Client: My target is a DUF2500 domain-containing protein from Bacillota, possibly just one domain of it: MKRYTINRHEITNCNAKLIEKKCSDYYPMPGNVFEPQKVYELVFLKEDKSTVSLEVSAFEYNVVEVGWEGKLIYQGYELISFGNWIQQSKKGV

My starting design is a 78-residue minibinder: HPSKEDILEIMRMNLAPVITFAVLGKISFDEAEEEMLELAKRGKKLKGVSKSDAQRVADEAFKVFEVLREIYEPLANQ

Co-folded model of the target and the binder:
């Protein structure tokens, strides 16, 4: 059971590049549920060359592409903001 | 450490692109509404803001969304 609890991690702000998109299954009730929930994650390479994997919505997962760069704001394992939501006019060469 | 106002502004900036995508026809207004509800839930869990402040920001965005939906959703069906 998921409750609306306040995330206790500090908010982090950095520049990052999206390097991987992952989609997997999650079983919220072991042994009792036949329908898994999808978990969407984005993996970012930060300026200090460390990586962070963050949970995102289906919308956020579907509107970004690997290779995009921007200001990354996150708290714990949850994405708060990733800039450049609308990247247009760029040639896809 | 971001202030409460900084966090609320980030929340607004997350909601606005969803509305824009619906107006541009990149997603349906139904899909946009669903995403805005999920973002509102995320906002109410953020450290440093009250649930009532987060709800107020979400309500403001939904007011704008509903105005734009009334204008543009019927046009997408023509």
């Amino acid at each position: 059971m998921k409750r609306y609890t306040i995330n206790r991690h500090e908010i982090t702000n950095c520049n990052a590049k999206l390097i991987e998109k992952k989609c997997s299954d999650y079983y919220p009730m072991p042994g009792n549920v036949f329908e898994p929930q999808k978990v969407y994650e984005l993996v970012f390479l930060k300026e200090d060359k460390s990586t962070v994997s963050l949970e995102v919505s289906a919308f956020e997962y579907n509107v970004v592409e690997v290779g995009w760069e921007g200001k990354l704001i996150y708290q714990g394992y949850e994405l708060i903001s990733f800039g450049n939501w609308i990247q247009q006019s760029k040639k896809g060469v | 450490h971001p202030s409460k106002e900084d966090i609320l502004e980030i929340m607004r900036m997350n909601l606005a692109p969803v509305i824009t995508f619906a107006v541009l026809g990149k997603i349906s207004f139904d899909e946009a509404e669903e995403e805005m509800l999920e973002l509102a839930k995320r906002g109410k869990k953020l450290k440093g803001v009250s649930k009532s402040d987060a709800q107020r920001v979400a309500d403001e965005a939904f007011k704008v969304f509903e105005v734009l939906r009334e204008i543009y959703e019927p046009l997408a069906n023509q």

How does it sit on the target?

Consultant: The predictions give it no reliable placement. All structures and binding outcomes here come from computed models of the interface, not from measurements. Each variant is built on the best design so far, the incumbent, and judged against it.

Client: What does E35D do, in the binder's second helix?

Consultant: It is expected to hurt, so the starting design stays. Aspartate keeps the negative charge on a side chain one carbon shorter. Neither version settles convincingly on the target, so there are no contacts to explain the difference.

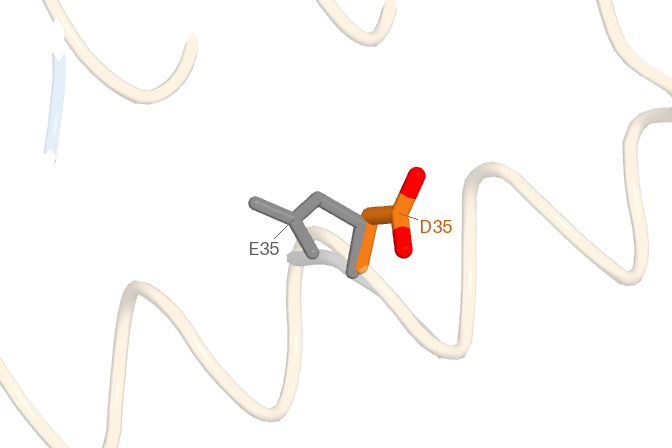
E35D with the old binder laid onto the new pose, the old side chain gray and the new one orange; target residues, blue in close-ups, are too distant to appear here. The close-ups each come from a single predicted structure, whose polar contacts are dashed; a bond that most other predictions lack is treated as absent in the text.

Client: And E38Y, on the same helix?

Consultant: That is expected to help greatly, and the variant becomes the incumbent. The binder now has a well-defined position, with its Tyr38 lying against target Val56 and Ser57 and hydrogen bonding to the Val56 backbone. Tyrosine offers a broad ring for packing and a hydroxyl for bonding, a combination that plausibly anchors the helix.

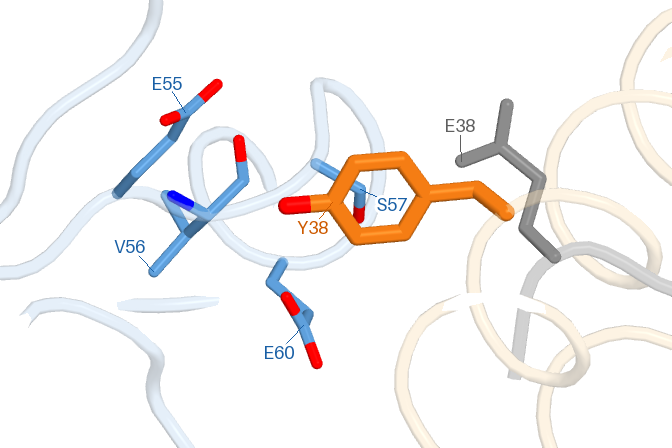
E38Y with target Glu55, Val56, Ser57 and Glu60.

Client: How about I10L/K51L, in the first and third helices?

Consultant: The pair is expected to hurt and is dropped. Binder Ile10 rests on target Ile80, whereas Leu10 meets Ser81. Binder Lys51 lies against target Lys2 and Tyr4, while Leu51 finds no lasting partner. The backbone of binder Lys47 also loses its hydrogen bond to target Gln75. Either mutation could be responsible.

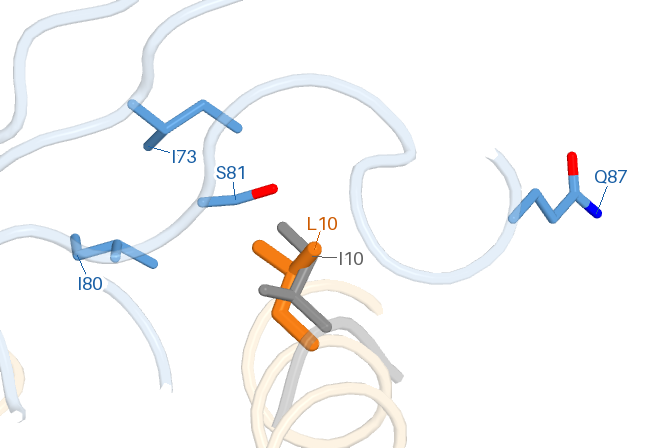
I10L with target Ile73, Ile80, Ser81 and Gln87.

Client: What happens with N14H, in the first helix?

Consultant: It is expected to hurt, so the binder keeps Asn14. Both side chains hydrogen bond to the backbone of target Ile80, and histidine also touches Ser81. The contacts therefore don't explain the setback, though the ring may fit less comfortably than the small amide.

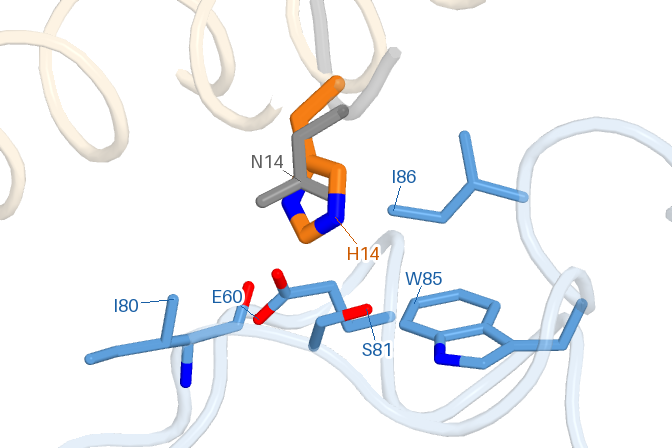
N14H beside target Glu60, Ile80, Ser81, Trp85 and Ile86.

Client: And L39F, in the second helix?

Consultant: This too is expected to hurt, and the incumbent stands. Binder Leu39 only grazes target Glu60, while Phe39 presses against it. A bulky nonpolar ring may be a poor neighbour for a carboxylate, screening it from water without offering a good hydrogen bond.

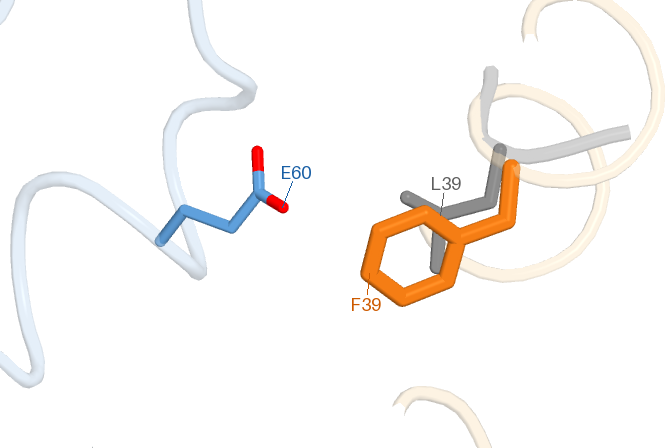
L39F next to target Glu60.

Client: What about P2L/K45R, in the N-terminal loop and second helix?

Consultant: Together they are expected to help, and both carry forward alongside E38Y. Binder Pro2 touches target Ile11, whereas Leu2 settles on Ile73, a natural hydrophobic partner. Binder Arg45 keeps the salt bridge that lysine makes with target Glu78, but its backbone hydrogen bond moves from the backbone of target Asn7 to Gln75. The gain could come from either site, since neither mutation appears alone.

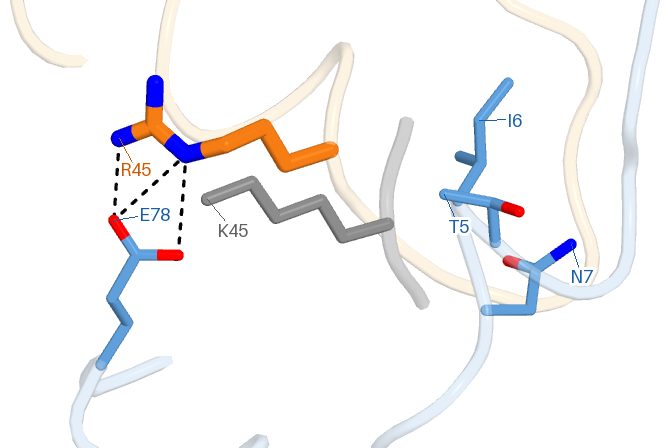
K45R with target Thr5, Ile6, Asn7 and Glu78.

Client: How does Y38R fare?

Consultant: Arginine here is expected to hurt, so Tyr38 stays. In the incumbent, that tyrosine covers target Val56 and Ser57 and bonds to the Ser57 backbone. Arg38 touches and hydrogen bonds to Ser57 and adds a salt bridge with target Glu60, but gives up Val56. Binder Ile10 also loses target Ile80, and binder Phe21 loses Ser89. The new charge pair apparently cannot replace the way the ring seats the binder.

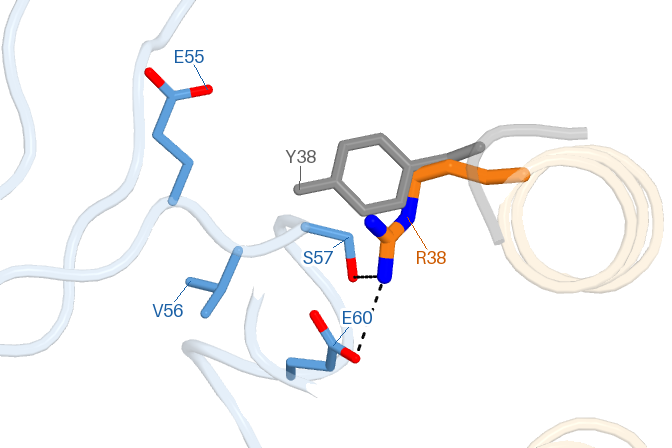
Y38R among target Glu55, Val56, Ser57 and Glu60.

Client: What of F21T/E35F, across the first two helices?

Consultant: That variant is expected to hurt badly and is set aside. Binder Phe21 reaches target Phe59, Val63 and Ser89, but the smaller Thr21 reaches only Phe59. Binder Phe35 lies against target Ser57 and Phe59, without the hydrogen bond that Glu35 makes to Ser57. Hydrogen bonds also vanish from binder Asn14 to target Trp85, and from the backbones of binder Arg45 and Lys47 to target Gln75. Less hydrophobic coverage and a lost polar anchor may both contribute.

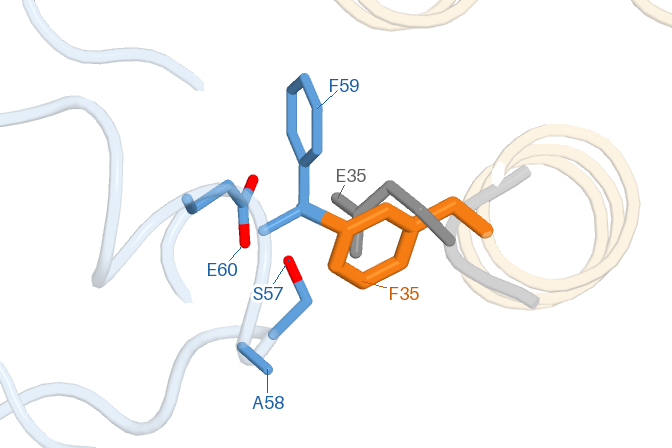
E35F with target Ser57, Ala58, Phe59 and Glu60.

Client: And E35D, this time on the current incumbent?

Consultant: Here it is expected to help, and it joins the incumbent. Binder Glu35 bonds to target Ser57 and touches Phe59, but brings its negative charge near Glu60. Asp35 keeps both contacts, avoids that close approach, and adds hydrogen bonds to the backbone of target Ala58 and Phe59. These residues begin a helix, where free backbone NH groups suit a short carboxylate, so it probably acts as a cap.

Elsewhere, binder Pro17, Leu39 and Arg42 gain packing against target Phe59, Ser57 and Leu79 respectively, while binder Asn14, Phe21 and Ile27 lose their respective holds on Trp85, Ser89 and Phe59. The contrast with E35D in the starting design suggests that this mutation pays only once the binder is seated.

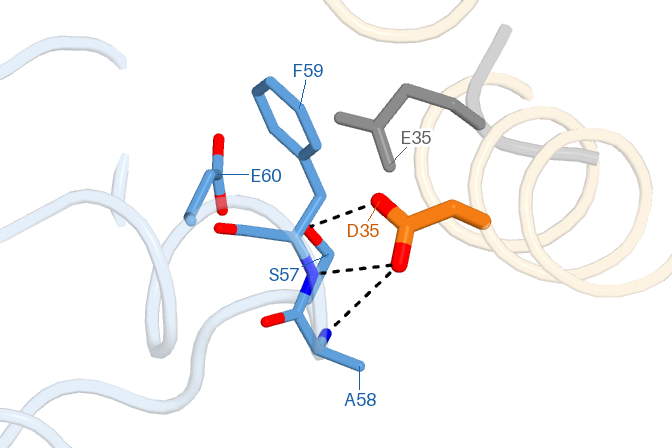
E35D with target Ser57, Ala58, Phe59 and Glu60.

Client: What does L39S do?

Consultant: It is expected to hurt a great deal, so Leu39 remains. The leucine rests on target Ser57, while serine makes no consistent contact, and a new touch between binder Ile7 and target Ile11 does not compensate. Taken with L39F, this suggests that the position needs a medium-sized hydrophobic side chain, with serine too small and polar and phenylalanine too bulky.

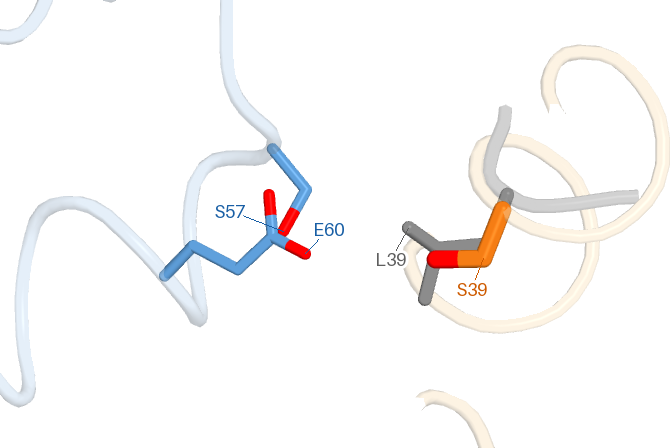
L39S near target Ser57 and Glu60.

Client: How about D6Q, early in the first helix?

Consultant: No real change is expected, and the incumbent stays. Neither Asp6 nor Gln6 on the binder engages the target consistently, which may be why removing the charge matters so little.

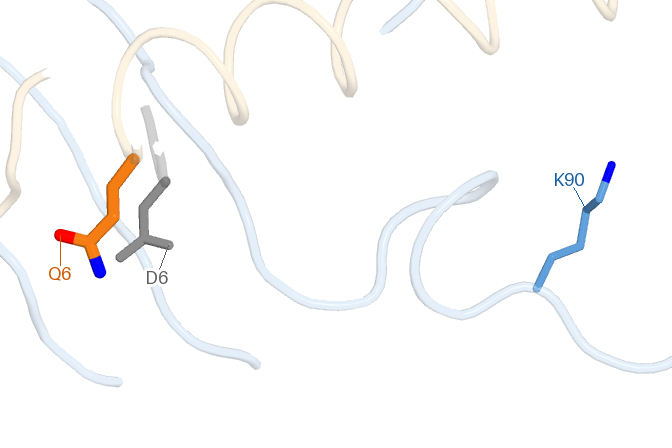
D6Q with target Lys90.

Client: And M13S, further along that helix?

Consultant: This one is expected to hurt severely and is not kept. Binder Met13 has no stable contact with the target, yet with serine the binder loses its defined placement. Interface contacts don't account for that. Methionine may support the binder's own fold or helix, but that is an inference.

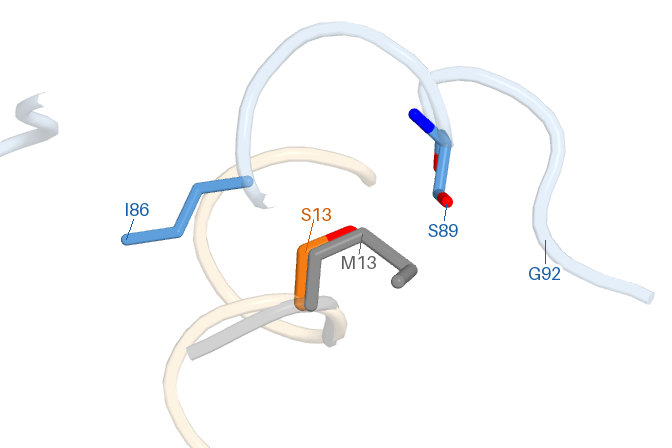
M13S laid onto the earlier design's pose, with target Ile86, Ser89 and Gly92.

Client: What about R42E/L46M, in the second helix and the loop after it?

Consultant: The combination is expected to hurt greatly, and neither mutation carries forward. Binder Arg42 forms a salt bridge with target Glu60, lies along Glu78 and Leu79, and bonds to the Leu79 backbone, while binder Leu46 sits on Ile80. The variant cannot be placed reliably at all. Putting a negative charge near two target glutamates is a likely cause, although the effect of L46M cannot be separated from it.

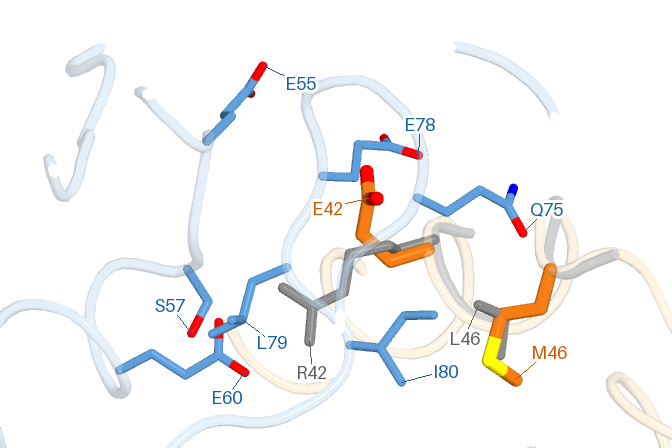
R42E/L46M laid onto the earlier design's pose, with target Glu55, Ser57, Glu60, Gln75, Glu78, Leu79 and Ile80.

Client: What happens with E9W, in the first helix?

Consultant: Predicted binding is about the same, so the binder keeps Glu9. Neither glutamate nor tryptophan holds a steady contact there. A large aromatic side chain seems to add little without a surface to rest on.

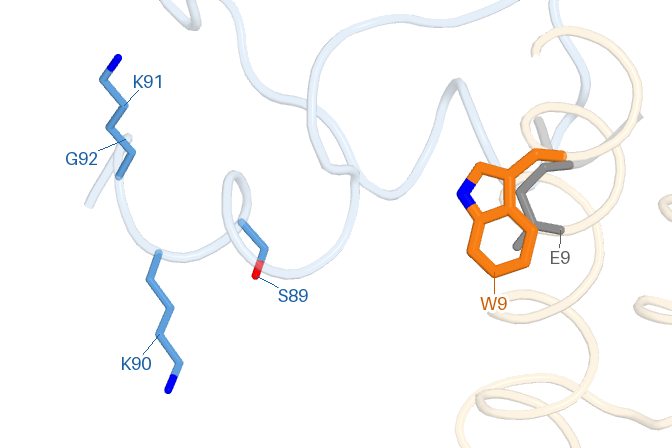
E9W with target Ser89, Lys90, Lys91 and Gly92.

Client: And the loop mutations I27L/K47T?

Consultant: They are expected to be roughly neutral, leaving the incumbent in place. Binder residue 27 only brushes target Phe59 in either form. Binder Thr47 keeps the bond from its backbone to target Gln75 and adds one from its side chain, but the backbone of binder Arg45 loses its bond to the same glutamine. The gain and loss may cancel.

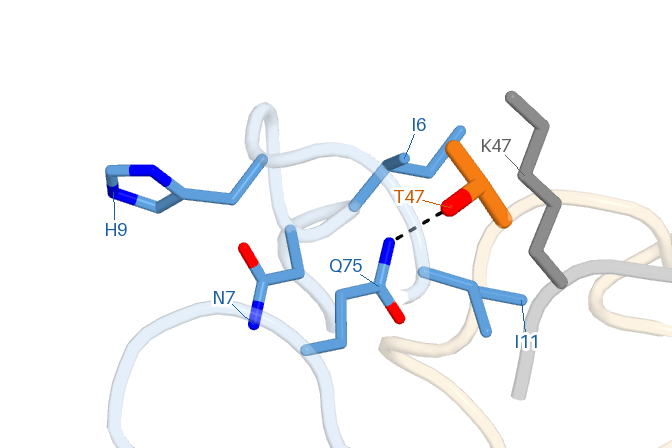
K47T with target Ile6, Asn7, His9, Ile11 and Gln75.

Client: How does F21D fare, in the first helix?

Consultant: Aspartate is expected to hurt sharply, so Phe21 stays. The binder's ring covers target Phe59 and Val63, and with Asp21 no dependable arrangement emerges. Burying a charge against that hydrophobic patch is probably costly. The result also fits the idea that losing the ring contributes to the poor showing of F21T/E35F.

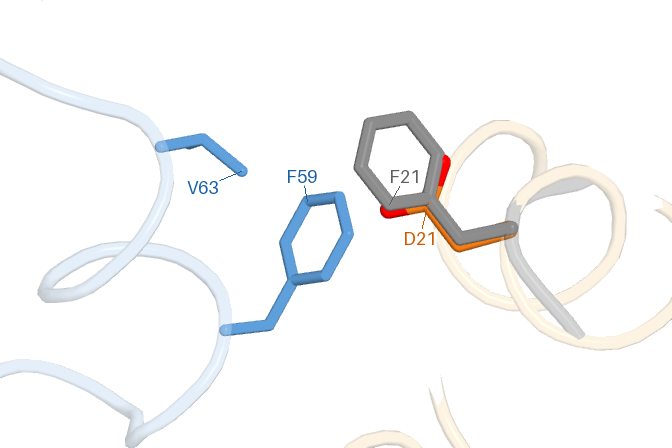
F21D laid onto the earlier design's pose, with target Phe59 and Val63.

Client: What about P17W, a turn earlier?

Consultant: It is expected to make little difference and is not adopted. Binder Pro17 and Trp17 both nestle against target Phe59 and Trp85, so the larger ring gains no new partner, and binder Arg42 loses its packing against target Leu79. Proline seems to cover this spot adequately.

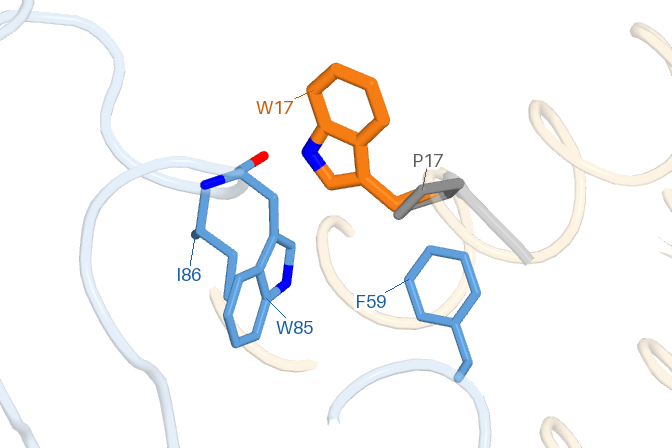
P17W with target Phe59, Trp85 and Ile86.

Client: Which design comes out best overall?

Consultant: The one carrying P2L/E35D/E38Y/K45R: HLSKEDILEIMRMNLAPVITFAVLGKISFDEAEEDMLYLAKRGKRLKGVSKSDAQRVADEAFKVFEVLREIYEPLANQ

It is predicted to bind far better than the starting design, with a confidently modelled interface.

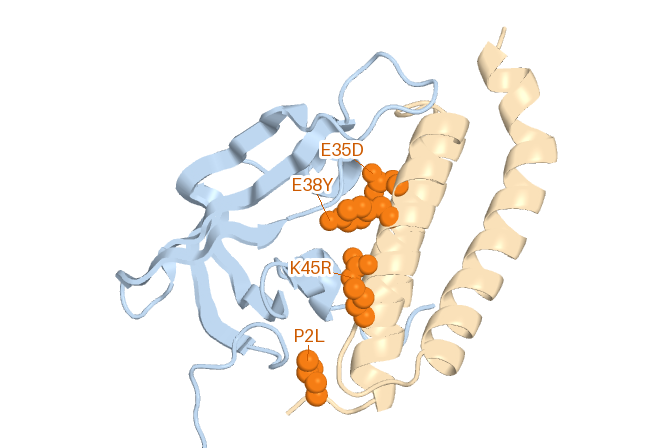
The whole final complex, with the target pale blue, the binder pale orange and the P2L/E35D/E38Y/K45R side chains as orange spheres.

Client: So what does this target want from a binder?

Consultant: The predictions favor a second helix that grips the target from Val56 to Glu60. That means tyrosine at binder position 38 for packing and a backbone hydrogen bond, a short aspartate at 35 once the binder is seated, and a medium-sized leucine at 39. They also favor positive side chains at binder positions 42 and 45, facing target Glu60 and Glu78, though that evidence comes from contacts and paired mutations.

On the binder's first helix, they favor an aromatic Phe21 over target Phe59 and Val63, with nonpolar Pro17 and Val18 also covering Phe59, and a compact Asn14 bonding to the target's Ile80 backbone. Aliphatic side chains complete the packing, with binder Ile10 and Leu46 on target Ile80 and binder Leu2 on Ile73, while the binder's backbone at 45 and 47 holds target Gln75. Binder Met13 is worth keeping despite having no steady target contact.

The predictions disfavor aspartate at binder position 21, glutamate or arginine at 38, serine at 13 or 39, phenylalanine at 39, histidine at 14 and probably an acid at 42. The mutations at 6, 9, 17, 27 and 47 are tolerated but bring no expected gain.